Side-chain requirements of a minibinder against elongation factor P

This site on elongation factor P from Alphaproteobacteria mixes aliphatic and aromatic side chains with charged groups and exposed backbone, so a binder must cover nonpolar surface without stranding polar groups away from water. All structures and binding changes described here are computed by a model, not measured.

Target sequence: MKINGNQIKIGNVLEHKGSLFVVTKTQAVKPGKGGAFNQVEMKSIIDNTKLNERFRADEIVERVRIDSESYQFLYSNDSELIFMNSNTYEQISVNQSMLDEKNHS

Starting binder, 75 residues: MSNLELLKEILEKFSKRADAEIEISRIEKNRFRGLQIKLRLKDEDEEVTFVFGENGFFVDSSDEEELEEFLKLLQ

Backbone model:
Amino acid sequence: MKINGNQIKIGNVLEHKGSLFVVTKTQAVKPGKGGAFNQVEMKSIIDNTKLNERFRADEIVERVRIDSESYQFLYSNDSELIFMNSNTYEQISVNQSMLDEKNHS
Amino acid sequence: MSNLELLKEILEKFSKRADAEIEISRIEKNRFRGLQIKLRLKDEDEEVTFVFGENGFFVDSSDEEELEEFLKLLQ
């Protein structure tokens, strides 16, 4: 979905320059001259590269649509973490192959 | 310590808090599939976010200082 640069918030996932980034910091800036912009620090979810960008407040940015749901942590085992959806009671697992990276990120 | 072990330790302490809130989102775009897990301490108004990819790729969306501060709140 499309948002403006001033609507970027921490935790947003953006499609930018052919990659996907998770926003880690934002700072709105209103200089004495020139337009307002949002200073954004973000990490690529592909290779964990850190990127600092300026987005004009009115610039169009592609945000990845994310449907958040509330969960509870149930337990873990050797290979996975088990969560339960607070509303539906459906359980999901996050497994070791999704969590491990030999080149520490 | 692996990323799984780190997250296990965080979750064990985090889940003991009465103000602990967890939000999980699925990320599906192009060839990427993953999960975003947000841990929030409501009483402290503090949160950390983790993103996990299908290929075992781990992105910590908090910087090191923010994570350390969050962990101190779990003591």

Each design makes substitutions in the incumbent, the best binder so far, and is compared with it.

Design 1 changes Ile24 to Asn in strand 1, where isoleucine contacts target Tyr71, Phe83 and Ile92 and pairs backbones with Glu69. The substitution probably impairs binding severely and is dropped. No reliable complex emerges, plausibly because an amide is poorly accommodated against these nonpolar groups.

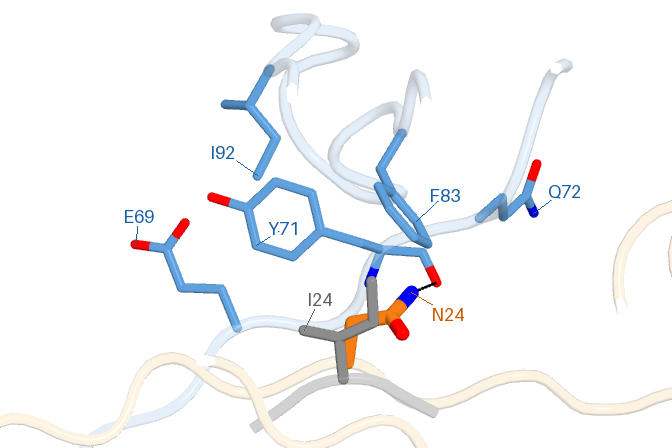
Ile24 to Asn, with the old side chain gray, the new one orange, and target residues including Tyr71, Phe83 and Ile92 blue. These views use one predicted model apiece and draw its polar contacts as dashes; the text counts only contacts that most of the models share.

Design 2 changes Val59 to Met in strand 4 and Ser61 to Thr in a loop; the originals graze target Lys43 and Thr24, respectively. The pair is predicted to be roughly binding-neutral and is not kept. Met59 reaches target Val22, Thr24 and Lys43, and Thr61 meets Val22, but the added contact brings no evident benefit.

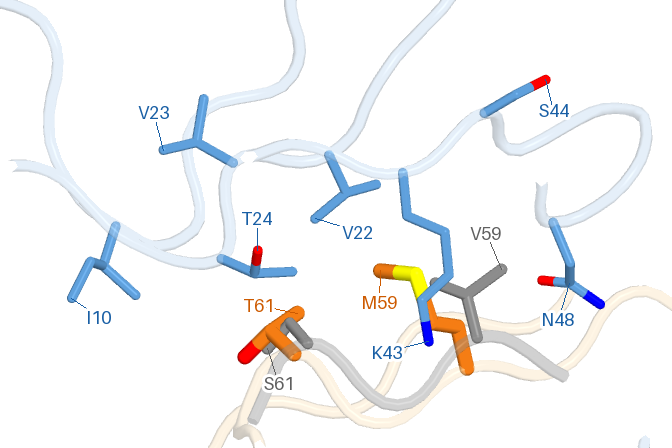
Val59 to Met and Ser61 to Thr, with target Val22, Thr24 and Lys43.

Design 3 changes Phe32 to Val in strand 2 and Glu54 to Gly in strand 3. Phe32 rests on target Leu20 and Ile45, while Glu54 has no stable partner. This form performs better than the incumbent in the model and replaces it. Val32 keeps both contacts and adds target Ile46, Gly54 grazes Ile45, and binder Ile27 gains target Val13. A smaller side chain may seat the sheet more closely, though neither substitution is isolated.

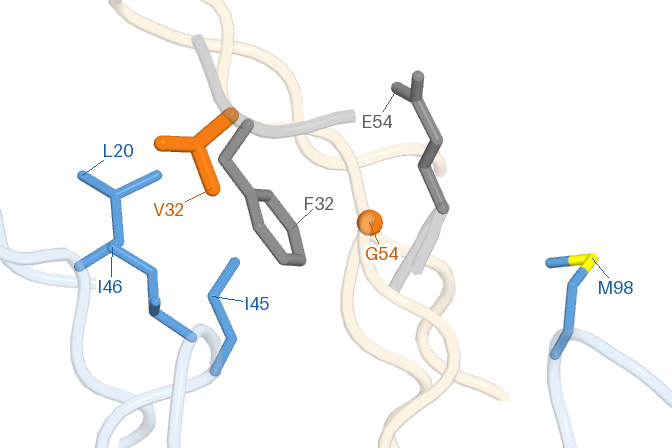
Phe32 to Val and Glu54 to Gly, with target Leu20, Ile45, Ile46 and Met98.

Design 4 changes Asn3 to Lys in helix 1 and Phe52 to Ile in strand 3. Asn3 hydrogen-bonds to the target Leu99 backbone, and Phe52 covers target Val94, Met98 and Leu99. The computed comparison comes out worse, so the incumbent stays. Lys3 lies near the like charge of target Lys43, and Ile52 retains only Leu99. Repulsion and reduced packing could both contribute.

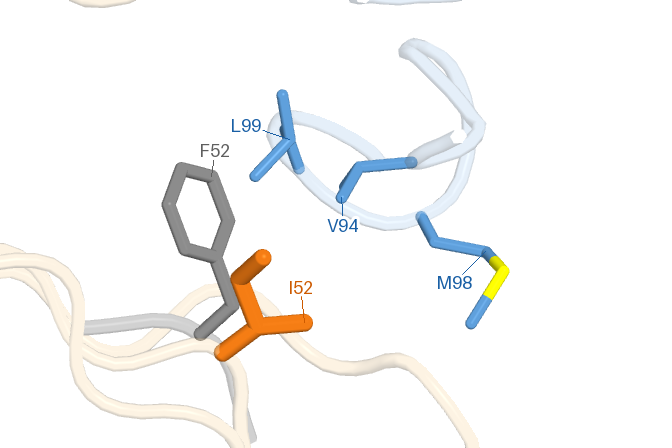
Phe52 to Ile, with target Val94, Met98 and Leu99.

Design 5 changes Phe50 to Tyr in strand 3 and Ser61 to Leu. Phe50 makes no persistent contact, and Ser61 skims target Val22 and Thr24. Relative to the incumbent, the pair raises predicted affinity and is carried forward. Leu61 lies against target Ile10 and Thr24, while binder residues 3 and 4 gain backbone hydrogen bonds to target Asp100. Tyr50 remains unengaged, which suggests, without establishing, that the leucine matters more.

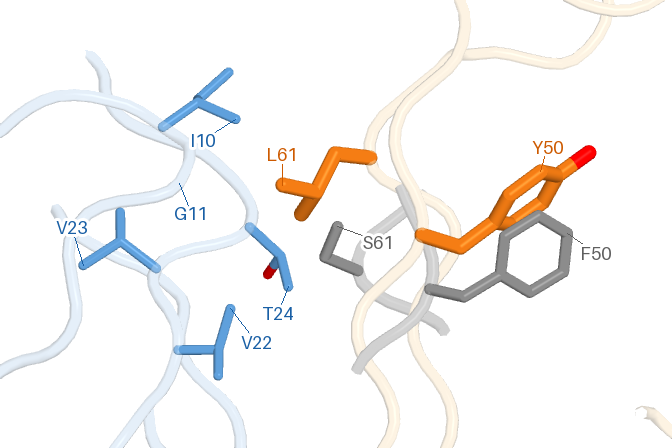
Ser61 to Leu and Phe50 to Tyr, with target Ile10, Val22 and Thr24.

Design 6 changes Ile22 to Lys in strand 1. The isoleucine pairs backbones with target Tyr71 and sits among the rings of Tyr71, Phe73 and Phe83. This binder is predicted to underperform the incumbent by far and is discarded. It cannot be placed with confidence, probably because burying a charge in this aromatic cluster is costly.

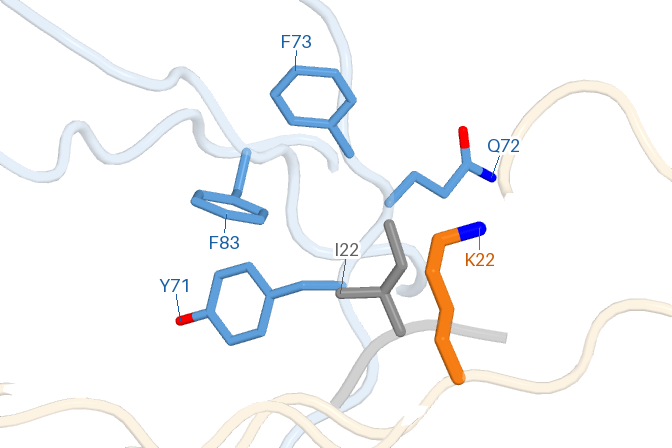
Ile22 to Lys, with target Tyr71, Phe73 and Phe83.

Design 7 changes Asn3 to Lys and, in a loop, Asn55 to Glu. Asn3 bonds to target Leu99 and Asp100, and Asn55 brushes target Ser97, Asp100 and Glu101. The pair probably impairs binding greatly and is dropped. Lys3 disengages, binder Leu4 loses target Ser79, Glu80 and Leu81, and Glu55 only grazes Glu101. A loosened helix and neighboring carboxylates are both possible causes.

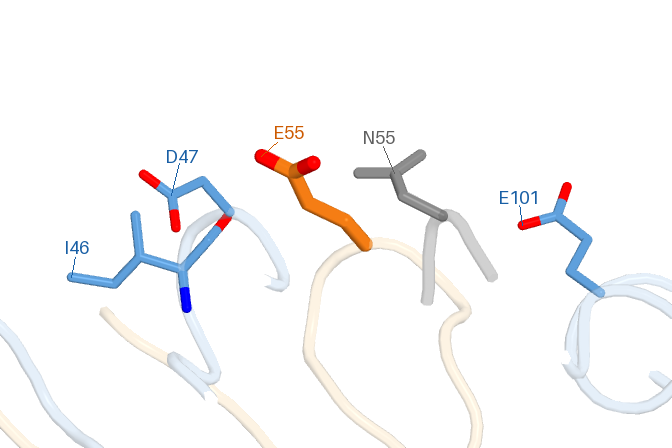
Asn55 to Glu, with target Ile46, Asp47 and Glu101.

Design 8 changes Leu4 to Tyr in helix 1, where leucine touches target Ser79, Glu80, Leu81, Gln96 and Leu99. The substitution is a predicted gain for binding and joins the incumbent. Tyr4 preserves those contacts, adds target Asp78 and hydrogen-bonds to the Asn77 and Glu80 backbones. Its ring apparently maintains the packing while its hydroxyl satisfies the polar rim.

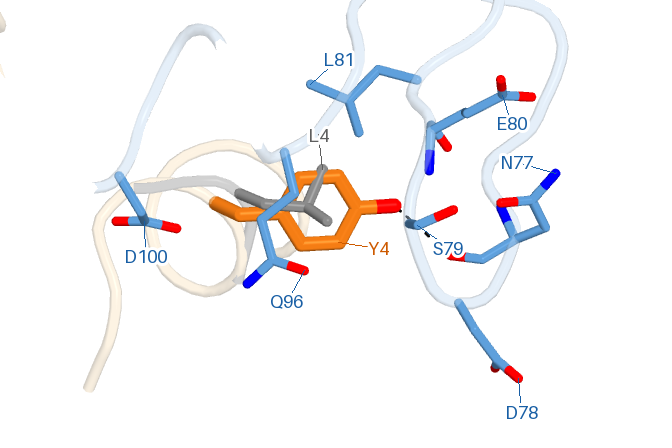
Leu4 to Tyr, with target Asn77, Asp78, Glu80 and Leu81.

Design 9 changes that Tyr4 to Glu, and Lys29 to Tyr in strand 1, where lysine forms a salt bridge with target Glu15 and touches Leu20. This form performs far worse than the incumbent in the model and is set aside. Glu4 merely grazes target Gln96, and Tyr29 contacts target Glu15, Leu20 and Val64 without the ion pair. Either the vacated helix site or the missing charge could be responsible.

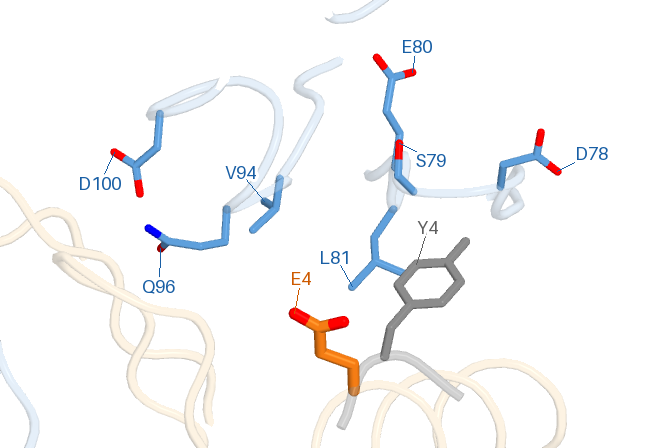
Tyr4 to Glu, with target Asp78, Glu80, Leu81 and Gln96.

Design 10 changes Phe57 to Arg in strand 4, where the ring spans target Val22, Lys43, Ser44, Ile45 and Asn48. The computed comparison strongly favors the incumbent, which stays. Arg57 shifts to target Ile46 and Asp47 and forms a salt bridge with Glu101, apparently poor compensation for the ring's broad packing.

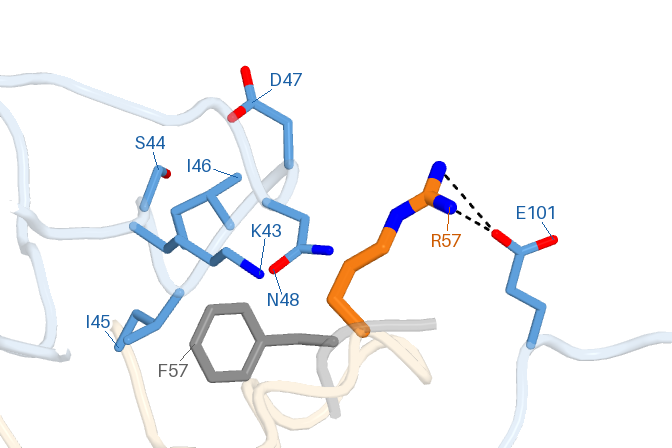
Phe57 to Arg, with target Lys43, Ile45, Asp47 and Glu101.

Design 11 changes Leu7 to Val in helix 1 and Arg26 to Ala in strand 1. Leu7 contacts target Leu81 and Leu99, while Arg26 skims target Asp67 and Ile92. The pair sharply lowers predicted affinity from the incumbent's level and is dropped. Val7 still reaches both leucines and Ala26 remains peripheral, so their own contacts explain little. Valine's lower helix propensity may contribute.

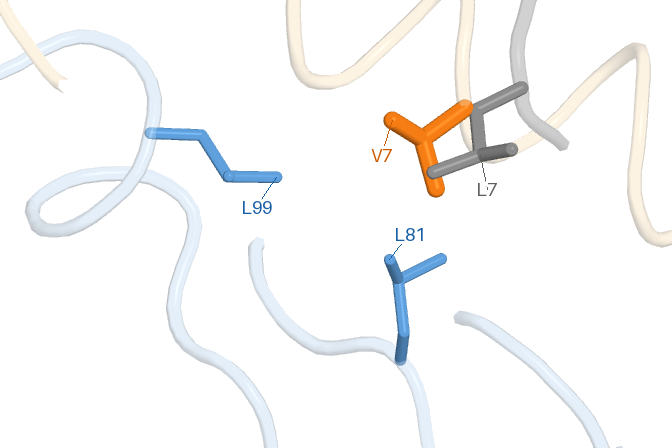
Leu7 to Val, with target Leu81 and Leu99.

Design 12 changes Phe52 to Tyr and Gly56 to Asp. Phe52 covers target Val94, Met98 and Leu99, and the loop glycine brushes target Asn48, Asp100 and Glu101. This binder is expected to fall far short of the incumbent and is discarded. Tyr52 keeps only Leu99, and Asp56 approaches the negative Glu101. The hydroxyl may disturb nonpolar packing, and the carboxylate may be repelled.

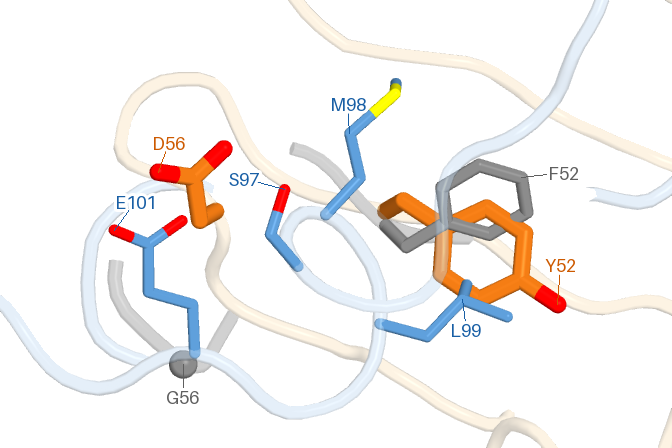
Gly56 to Asp and Phe52 to Tyr, with the old binder overlaid on the new pose beside target Met98, Leu99 and Glu101.

Design 13 changes Glu23 to Asp in strand 1 and Val32 to Asp. Glu23 grazes target Ser68 and Glu69, and Val32 contacts target Leu20, Ile45 and Ile46. The pair probably impairs binding and is not kept. Asp23 stays marginal, Asp32 loses Ile45, and binder Asn30 loses its hydrogen bond to target Glu15. Charge on the aliphatic patch seems the likelier cause.

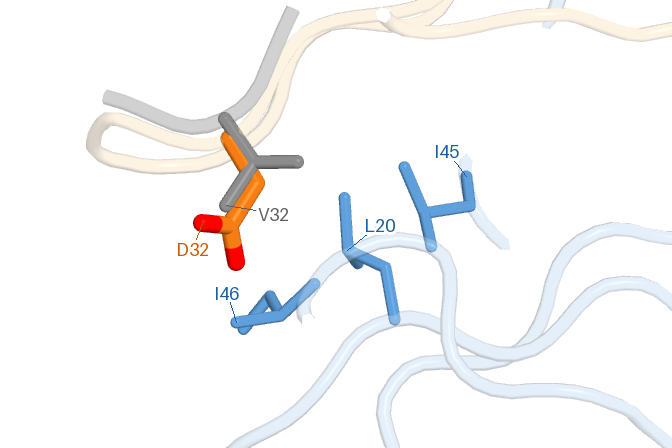
Val32 to Asp, with target Leu20, Ile45 and Ile46.

Design 14 changes Tyr4 to Trp and Ile22 to Arg. Tyr4 bonds to the target Asn77 and Glu80 backbones, and Ile22 occupies the target's aromatic cluster. The pair is a large predicted loss for binding and is dropped. No dependable complex is obtained. The resemblance to design 6 implicates the charge at position 22, leaving tryptophan's own effect unknown.

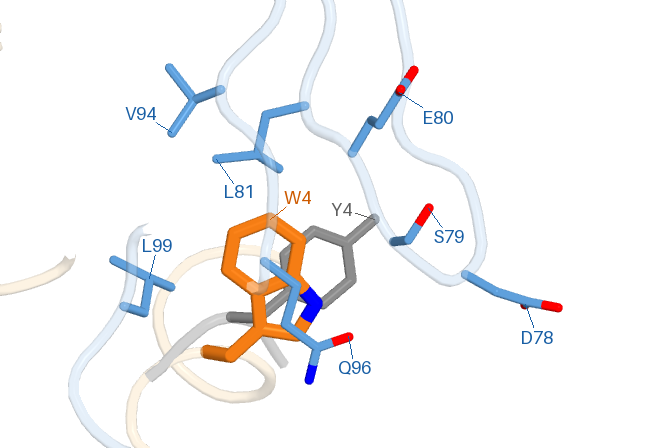
Tyr4 to Trp, with target Glu80, Leu81, Gln96 and Leu99.

Design 15 changes Arg26 to Leu and, in strand 2, Arg33 to His. Arg26 lightly touches target Asp67 and Ile92, and Arg33 target Ile45. This form performs about on a par with the incumbent in the model and is not adopted. Both new side chains remain at the margin, suggesting that neither arginine is essential.

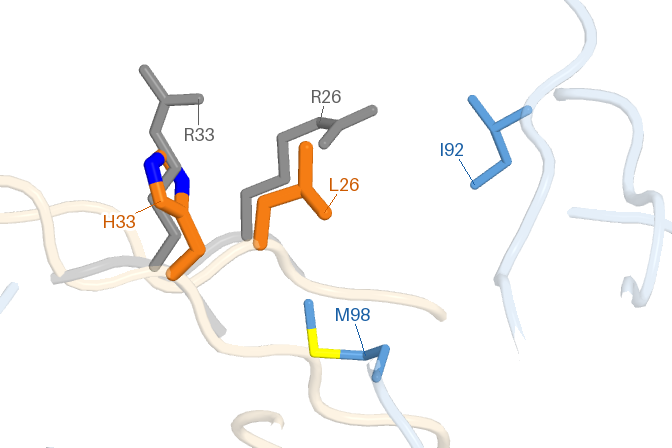
Arg26 to Leu and Arg33 to His, with target Ile92 and Met98.

Design 16 changes Ile37 to Gln in strand 2, where isoleucine abuts target Phe83. The computed result is far worse, and the incumbent stands. The model finds no convincing placement, again suggesting that an amide is unwelcome beside this ring.

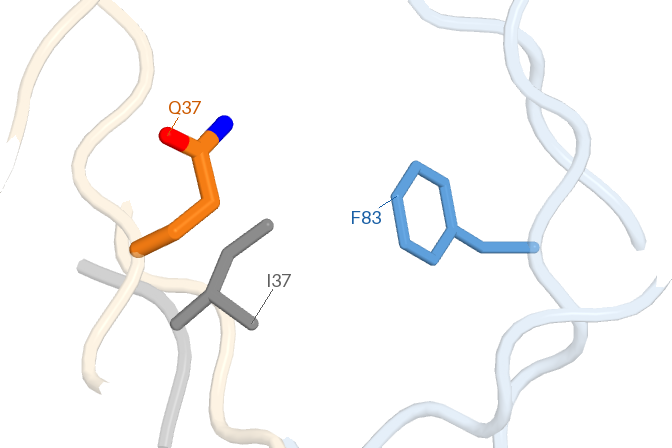
Ile37 to Gln, with target Phe83.

Design 17 changes Ile27 to Val in strand 1 and Phe58 to Tyr in strand 4. Ile27 contacts target Val13 and Ile45, and Phe58 target Leu99. Against the incumbent, the pair greatly lowers predicted affinity and is dropped. Val27 trades Ile45 for target Ile66, Tyr58 disengages, and binder Gly54 loses its backbone bond to target Met98. Even conservative changes may upset a close fit.

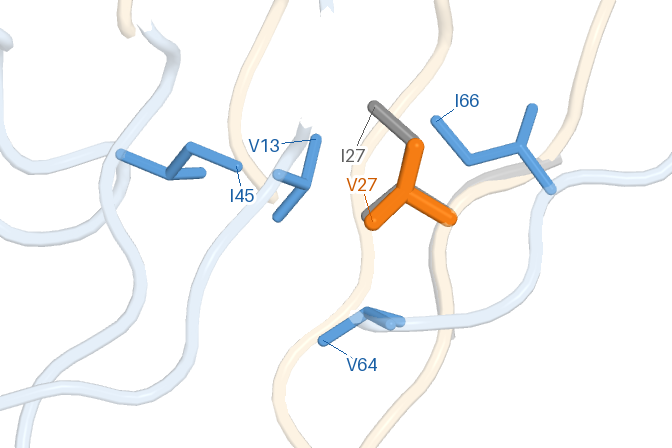
Ile27 to Val, with target Val13, Ile45 and Ile66.

Design 18 changes Leu7 to Ala, at the helix contact with target Leu81 and Leu99. This binder is predicted to trail the incumbent by a wide margin and is discarded. Ala7 scarcely reaches either leucine. Since alanine suits helices, lost nonpolar bulk is the probable cause, which could also apply to valine here.

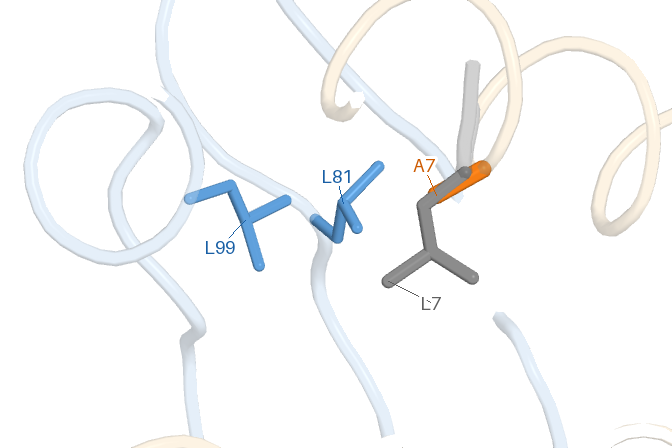
Leu7 to Ala, with target Leu81 and Leu99.

The best binder overall is design 8, which carries Leu4 to Tyr, Phe32 to Val, Phe50 to Tyr, Glu54 to Gly and Ser61 to Leu. It is predicted to bind far better than the starting binder, through a confidently modelled interface.

Final sequence: MSNYELLKEILEKFSKRADAEIEISRIEKNRVRGLQIKLRLKDEDEEVTYVFGGNGFFVDLSDEEELEEFLKLLQ

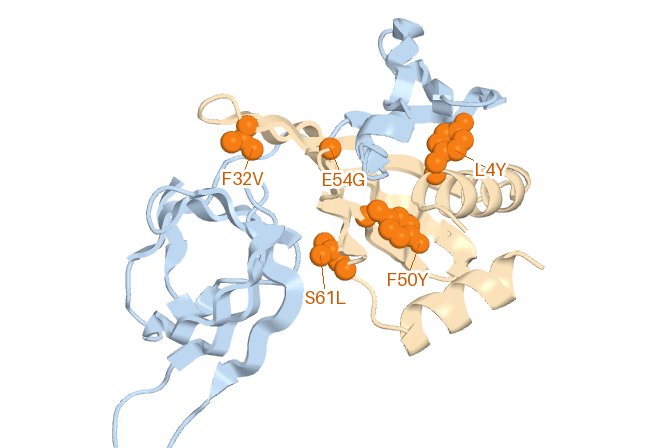
The final complex, with the target pale blue, the binder pale orange and side chains that differ from the start as orange spheres.

The predictions favor nonpolar side chains around target Tyr71, Phe73 and Phe83, supplied by binder Ile22, Ile24 and Ile37, with strand 1 pairing along the target backbone. On helix 1 they favor a full-sized Leu7 and a Tyr4 that combines packing with hydrogen bonds, and in strand 4 the ring of Phe57. Paired substitutions give more tentative support to binder Asn3, a compact Val32, Gly54, Leu61 and phenylalanines at 52 and 58. The predictions disfavor charges or amides on the nonpolar patches, shortening binder residue 7, trading broad packing for a salt bridge and, less certainly, placing like charges near target Lys43 or Glu101.